User: The target is mitochondrial medium-chain specific acyl-CoA dehydrogenase.

Target sequence: MYERVESWVEGPGERWAERIEASGTVPEELWTELNDHGFLRVAAPREYGGLGLGFTRWMELMEVFSRSHGSIRMIVHVCNGIWRSLDGHATDDQRKRFVVPAVNGELKIAFTLTEPDNGTGADITTSVTREGDTYYLSGRKHLITFGMRCDYYLLAARVAGSTGRDGTVALLVPRHAAGVHAQDSSQTMGVTGTDHATLTFDRTPVPVDHRIGAEGDGLEIFLGGFLTPSRISVAMSCVGLAERAQRLALEYARRRVTFGKKLAERQAIQFMLAENATEIEAARQLVLHAARSCESGAEDASMKSSMAKMHAVTMLTSVTDKALQIHGGRGYWKDHPMERVYRDARAQRFEEGTNEVQKAVVFRELLRGTAPAAAGAGR

Starting binder: SRAEELEARFDELDFQYMTLMEKAKELMRMLQAAGGNDPELKRELQETMEAMESATQQMEAVEAELVQQ

In silico complex, binder last:
């Protein structure tokens, strides 16, 4: 599997990247090709038609996909994650109707959480009223990835008049149901080819049997014990992006001649590339260690995920700053792949703002290791 | 127990923060593609960052209480 993914990313994947950048859209043929390779169902259970790879093996492949075009990475990431929110709470009937078809590429489901006023959890305002066996959904959602292309929205709402977590519900809303209005917000402007929808629901009827879990389960379905895996996935995406920047910088240094020498013959360039390679490898191994701990259910998996994310984000900043220096600053970024990498790296570096939170998580876990009950439990 | 309530609250805040972070990254990508000059994208990014800061302050308060447990 790893060699197949790497060969695809470096060959067909780069050709797809060129087409996406030229056209500004993601062709349906790309989705079909990814699905035919099984790349959209790597992590899904075998009982749903997935490949059933463990989390650590999935993270190894996620690094490789993270070296590809941002739209390719996003498609693979979303499709390999969507079933997790459904599986833990879906009925057997709902698994057959929604989970299995989604895993097999027969349905596209869009995560539909974020609101224009930044409601994301217990403070969401999109609401339902229930009349018999039908919910009536009203509200707005914003920047919904693939919201123009999906068949269903996995949508977080609240029971009208409720407050807090206990009023939340999760619904599979048909894309073309009555009262659904979708508008593409800005598809061409940073993640070329990926659509982002702004959604308005005007008393949209949704069958009650499209509710995943119970009323009150809505936030849990989206949160569902995925914090540690999501943190590790973010960290691995930084590793893959940094590896791409490093490869492009090395390629540039091997061909660029200044003052009669290739840049790769200059010690300052050699040292930057060597430092990058070392930092990328250190981050990769720390992320994989966190992934193994998460997969095994280790008690310190949350701490390791925070350590790995914090380090990988700091590494990404260092590597991309050196890649910029090797290119002589932005004036040499006429190469289309490096421009893409820079755009993605700049956005990804926002994760540095999480370092204080991650340090607090690590410190709390260090204290638990010294508590009498925690020390006894930790054996 | 109080510790269990605080841990659940921290996890809820952490999830909210992660969601806002993904929104901020998408807004930054869109702003870069617009040449850095779209006033609406700038305002939306700033509002998202303020919401992230609020979530961080709440998580810090929860963590401070958890350390006392």
């Amino acid at each position: 599997m790893y060699e197949r993914v790497e060969s695809w990313v470096e060959g067909p994947g780069e050709r797809w990247a060129e087409r996406i950048e030229a056209s500004g859209t993601v062709p349906e043929e790309l989705w079909t090709e990814l699905n035919d390779h099984g790349f959209l169902r790597v992590a899904a259970p075998r009982e749903y038609g997935g490949l059933g790879l463990g989390f650590t093996r999935w993270m190894e492949l996620m690094e490789v996909f993270s070296r590809s075009h941002g739209s390719i990475r996003m498609i693979v990431h979303v499709c390999n994650g969507i079933w997790r929110s459904l599986d833990g709470h879906a009925t057997d009937d709902q698994r057959k109707r929604f989970v299995v078809p989604a895993v097999n590429g027969e349905l596209k489901i869009a995560f539909t959480l974020t609101e224009p006023d930044n409601g994301t959890g217990a403070d969401i305002t999109t609401s339902v009223t229930r009349e018999g066996d039908t919910y009536y959904l009203s509200g707005r959602k914003h920047l919904i990835t693939f919201g123009m292309r999906c068949d269903y929205y996995l949508l977080a709402a609240r029971v009208a008049g409720s407050t807090g977590r206990d009023g939340t519900v999760a619904l599979l809303v048909p894309r073309h149901a009555a009262g659904v209005h979708a508008q593409d917000s800005s598809q061409t402007m940073g993640v070329t080819g990926t659509d982002h929808a702004t959604l308005t629901f005007d008393r949209t009827p949704v069958p009650v049997d499209h509710r995943i879990g119970a009323e009150g389960d809505g936030l849990e379905i989206f949160l569902g014990g995925f914090l540690t895996p999501s943190r590790i996935s973010v960290a691995m995406s930084c590793v893959g992006l940094a590896e791409r920047a490093q490869r492009l910088a090395l390629e540039y240094a091997r061909r660029r001649v200044t003052f009669g020498k290739k840049l790769a013959e200059r010690q300052a360039i050699q040292f930057m590339l060597a430092e990058n390679a070392t930092e990328i490898e250190a981050a990769r191994q720390l992320v994989l260690h966190a992934a193994r701990s998460c997969e095994s259910g280790a008690e310190d998996a949350s701490m390791k995920s925070s350590m790995a994310k914090m380090h990988a984000v700091t590494m990404l900043t260092s590597v991309t700053d050196k890649a910029l220096q090797i290119h002589g600053g932005r004036g040499y970024w006429k190469d289309h792949p490096m421009e893409r990498v820079y755009r993605d790296a700049r956005a990804q570096r926002f994760e540095e703002g999480t370092n204080e939170v991650q340090k607090a998580v690590v410190f709390r876990e260090l204290l638990r290791g010294t508590a009498p009950a925690a020390a006894g439990a930790g054996r | 127990s109080r510790a269990e309530e605080l841990e659940a609250r921290f996890d809820e805040l952490d999830f909210q923060y992660m969601t806002l972070m993904e929104k901020a990254k998408e807004l930054m990508r869109m702003l870069q593609a617009a040449g850095g000059n779209d006033p609406e994208l700038k305002r939306e990014l700033q509002e998202t960052m303020e919401a992230m800061e609020s979530a961080t302050q709440q998580m810090e308060a929860v963590e401070a209480e958890l350390v006392q447990q």

Expert: None of these binders has been made or tested; structures and outcomes alike are predictions.

User: The first round pairs F15I with T48V. Binder Phe15 rests against target Leu113, Leu219, Phe222, Leu223 and Leu227, and binder Thr48 hydrogen-bonds to target Asn118. Is the pair likely to harm binding?

Expert: Yes, likely very harmful. No reliable binding pose emerges. Isoleucine may underfill the hydrophobic patch, and valine lacks threonine's hydroxyl, so either could be responsible.

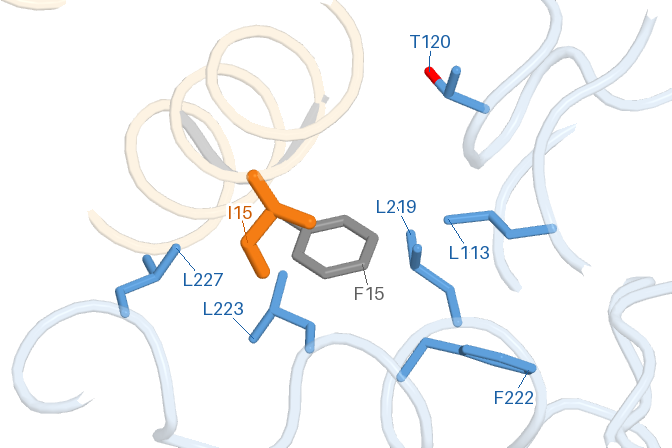
F15I overlaid on the parent's pose, with the old side chain gray, the new one orange, and target residues including Leu113 and Phe222 blue. Throughout, dashed lines are the polar contacts of just the one model drawn; the description keeps to bonds found in a majority of the models.

User: Binder Met30 contacts target Leu143 and Met189, while binder Ala33 grazes target Gly190. What is expected of M30Q with A33E?

Expert: Binding is likely much impaired relative to the parent, and the binder has no dependable placement. Added polarity may suit this nonpolar region poorly.

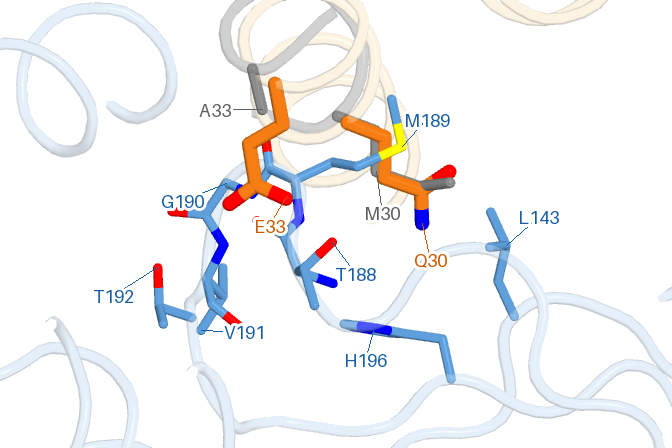
M30Q and A33E overlaid on the parent's pose, near target Leu143, Met189 and Gly190.

User: Binder Gln32 hydrogen-bonds to the target's Arg343 backbone and touches its Arg346. Would Q32E, again with M30Q, beat the parent?

Expert: Probably not; it is predicted to fall far short, with no clear pose. Losing binder Met30 is the common suspect, though neither round isolates it.

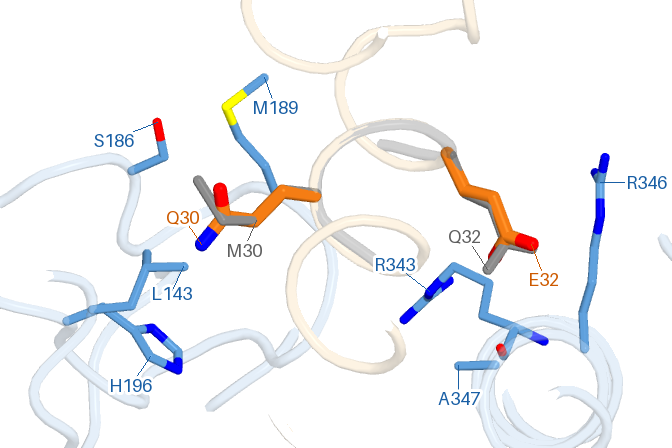
M30Q and Q32E overlaid on the parent's pose, near target Met189, Arg343 and Arg346.

User: Binder Lys23 lies against target Thr114 and Leu143, hydrogen-bonding to the target's Asn118 and Glu115 backbone. Is K23Q likely to hurt?

Expert: Yes, likely severely. The model finds no convincing pose, which suggests that this target loop needs a longer, positively charged hydrogen-bond donor.

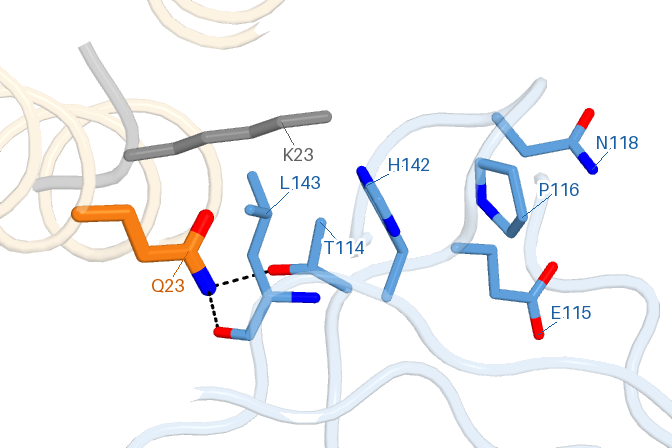
K23Q beside target Thr114, Glu115, Asn118 and Leu143.

User: Binder Glu7 forms a salt bridge with target Arg368. How should E7N compare with the parent?

Expert: Binding is likely much improved, and this becomes the parent. Binder Asn7 hydrogen-bonds to target Arg364, which also gains packing from binder Phe10 and a salt bridge from binder Asp11. Binder Tyr17 loses its contacts, and binder Asp11 leaves target Leu227, but the cluster around the arginine plausibly outweighs that.

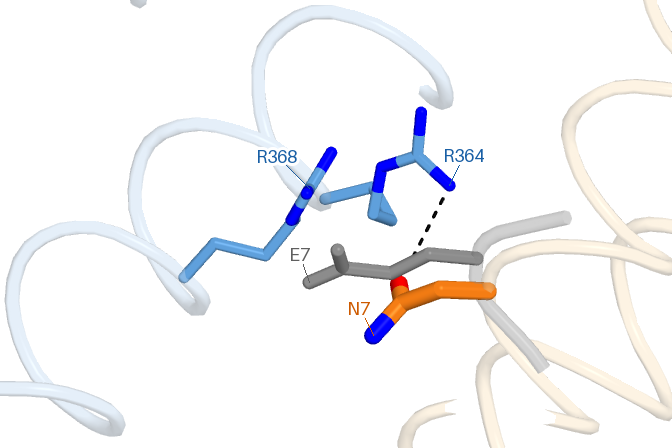
E7N with target Arg364 and Arg368.

User: Binder Gln32 now leans on target Arg343. If built, would Q32D outdo the parent?

Expert: Probably not; they are predicted to be even, so the parent stays. The aspartate forms a salt bridge with target Arg346, perhaps only repaying the cost of shedding water.

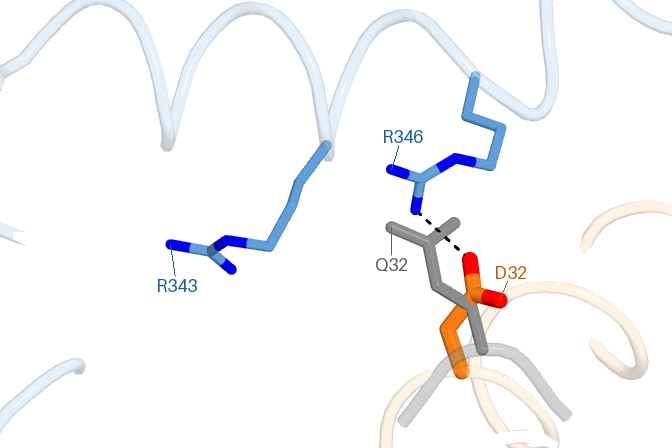
Q32D with target Arg343 and Arg346.

User: Binder Met21 touches target Phe350, Glu351 and Thr354, while binder Glu60 has no steady partner. Is M21A with E60Y likely to be harmful?

Expert: No, likely beneficial, and both carry forward. The alanine only brushes those residues, while the tyrosine hydrogen-bonds to target Glu356 and lies against target Ala360. Binder Tyr17 and Ala24 also regain packing. The new ring may add grip, or the alanine may let the helix settle; their effects cannot be separated.

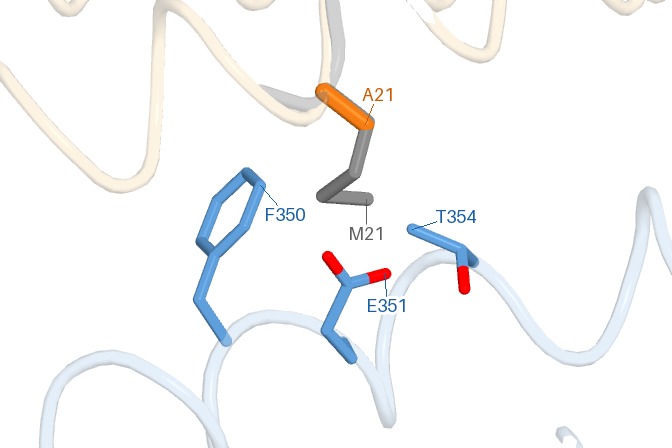
M21A with target Phe350, Glu351 and Thr354.

User: Binder Tyr17 contacts target Thr354 and Val357, and binder Lys23 engages target Asn118 and Leu143. What is the outlook for Y17S with K23R?

Expert: Binding is likely impaired, so neither is kept. The serine scarcely reaches target Val357, and the arginine shifts to target Thr114, Glu115 and Pro116, bonding to the backbone of the last two. Lost aromatic packing may be the cost, though the arginine could contribute.

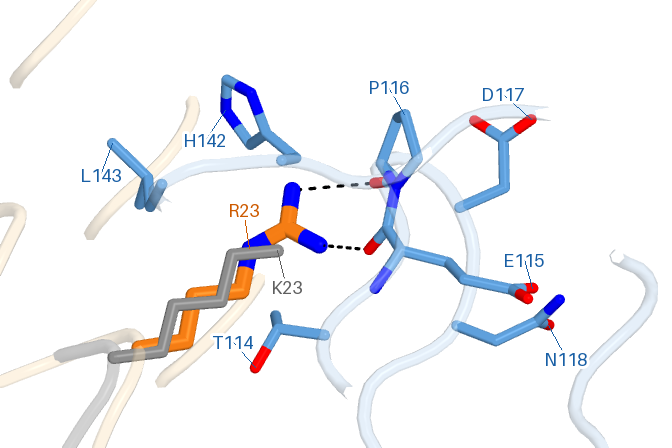
K23R with target Thr114, Glu115, Pro116 and Asn118.

User: Binder Ala51 sits against target Asn118. Would A51S bind better than the parent?

Expert: Probably not; they come out level in the prediction, and alanine stays. Serine adds a hydrogen bond to that asparagine, possibly offset by one lost between binder Gln16 and target Asp123.

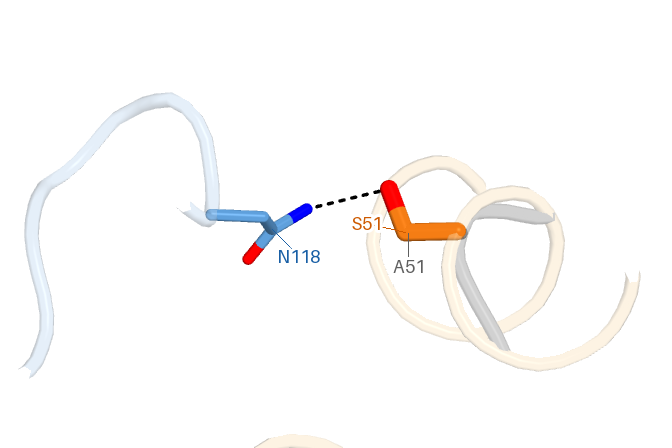
A51S beside target Asn118.

User: Binder Lys25 touches target Ala347 and Phe350, hydrogen-bonds to target Gln348 and forms a salt bridge with target Glu351. Is K25M likely to damage binding?

Expert: No, likely neutral, and the parent stands. Methionine still contacts target Phe350 and Glu351, so packing may matter more here than charge. Binder Glu22 also stops crowding that negatively charged glutamate, which could compensate.

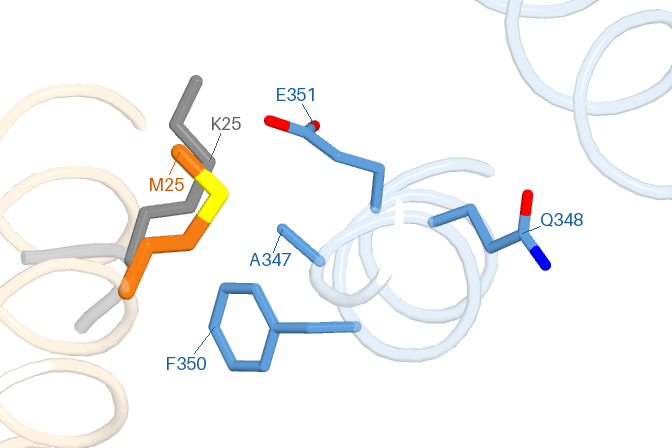
K25M with target Ala347, Gln348, Phe350 and Glu351.

User: Binder Glu63 meets the target's Ala360 and Phe363 and hydrogen-bonds to its Arg364 backbone. What outcome is expected for E63L?

Expert: Binding is likely improved, making this the parent. Leucine nestles against all three, and this largely nonpolar surface probably suits it better than a carboxylate. Elsewhere, binder Thr19 and Lys23 gain hydrogen bonds, while binder Glu12 loses a salt bridge.

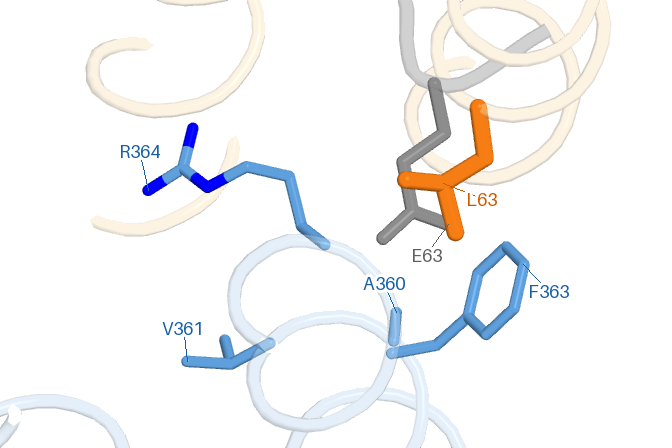
E63L with target Ala360, Phe363 and Arg364.

User: Binder Glu26 touches and hydrogen-bonds to target His196. Would an E26I variant beat the parent?

Expert: Probably not; a tie is predicted, so glutamate remains. Isoleucine contacts target Leu143 and His196, apparently trading a hydrogen bond for packing of similar worth.

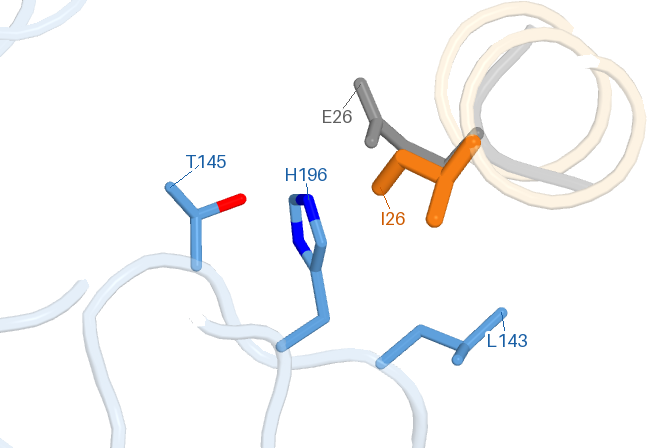
E26I with target Leu143 and His196.

User: Binder Ala33 only skims target Val191. Is A33V likely to be harmful?

Expert: No, likely neutral, and it is not kept. Valine makes fuller contact with that residue, but may be too peripheral to matter.

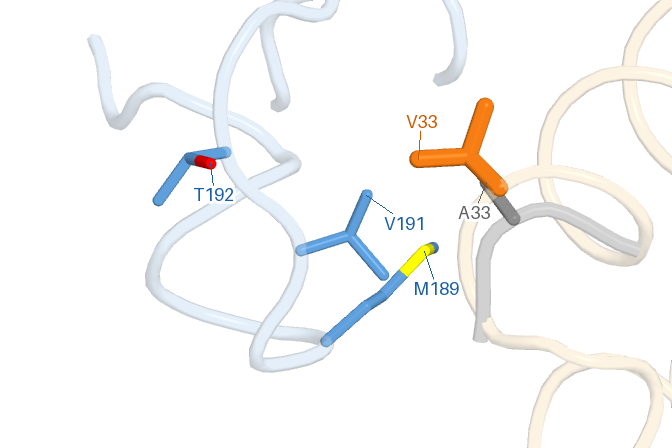
A33V near target Met189, Val191 and Thr192.

User: Binder Phe15 contacts target Leu113, Phe222 and Leu223. Binder Tyr60 touches target Ala360 and Glu356, bonding to the latter's backbone. How is F15A with Y60G expected to fare?

Expert: Binding is likely greatly impaired, with no trustworthy pose. Removing both rings probably strips away packing, and glycine may loosen the helix, but neither mutation can be singled out.

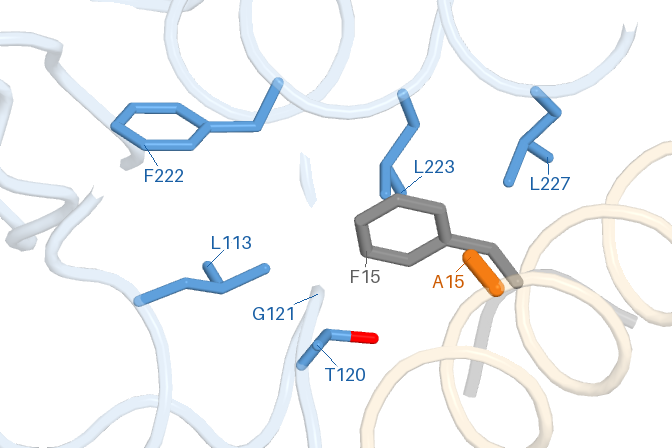
F15A overlaid on the parent's pose, near target Leu113, Phe222 and Leu223.

User: Which design is best overall, and what does this target want?

Expert: The design carrying E7N, M21A, E60Y and E63L is predicted to bind far better than the start: SRAEELNARFDELDFQYMTLAEKAKELMRMLQAAGGNDPELKRELQETMEAMESATQQMYAVLAELVQQ

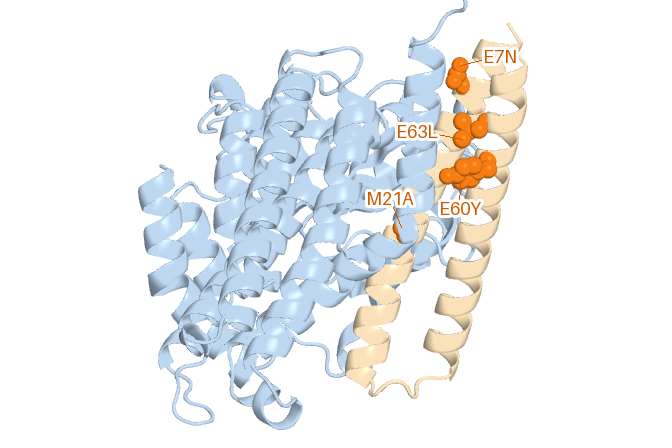
The final complex, with the target pale blue, the binder pale orange and side chains changed from the start as orange spheres.

On the binder's first helix, the predictions favor a neutral hydrogen-bonding Asn7, joining Phe10 and Asp11 around target Arg364, and a long, positive Lys23 at the target's Glu115 loop. They also favor keeping binder Phe15, Tyr17 and Met30 large and able to pack, although that evidence comes from paired mutations.

On the second helix, they favor nonpolar binder Leu63 against target Ala360 and Phe363, and aromatic binder Tyr60 when paired with a small Ala21 on the first.

They argue against glutamine at binder position 23 and, less directly, against shrinking the aromatics or making position 30 polar. Extra contacts at binder positions 32, 33 and 51, and hydrophobic swaps at 25 and 26, bring no clear predicted gain.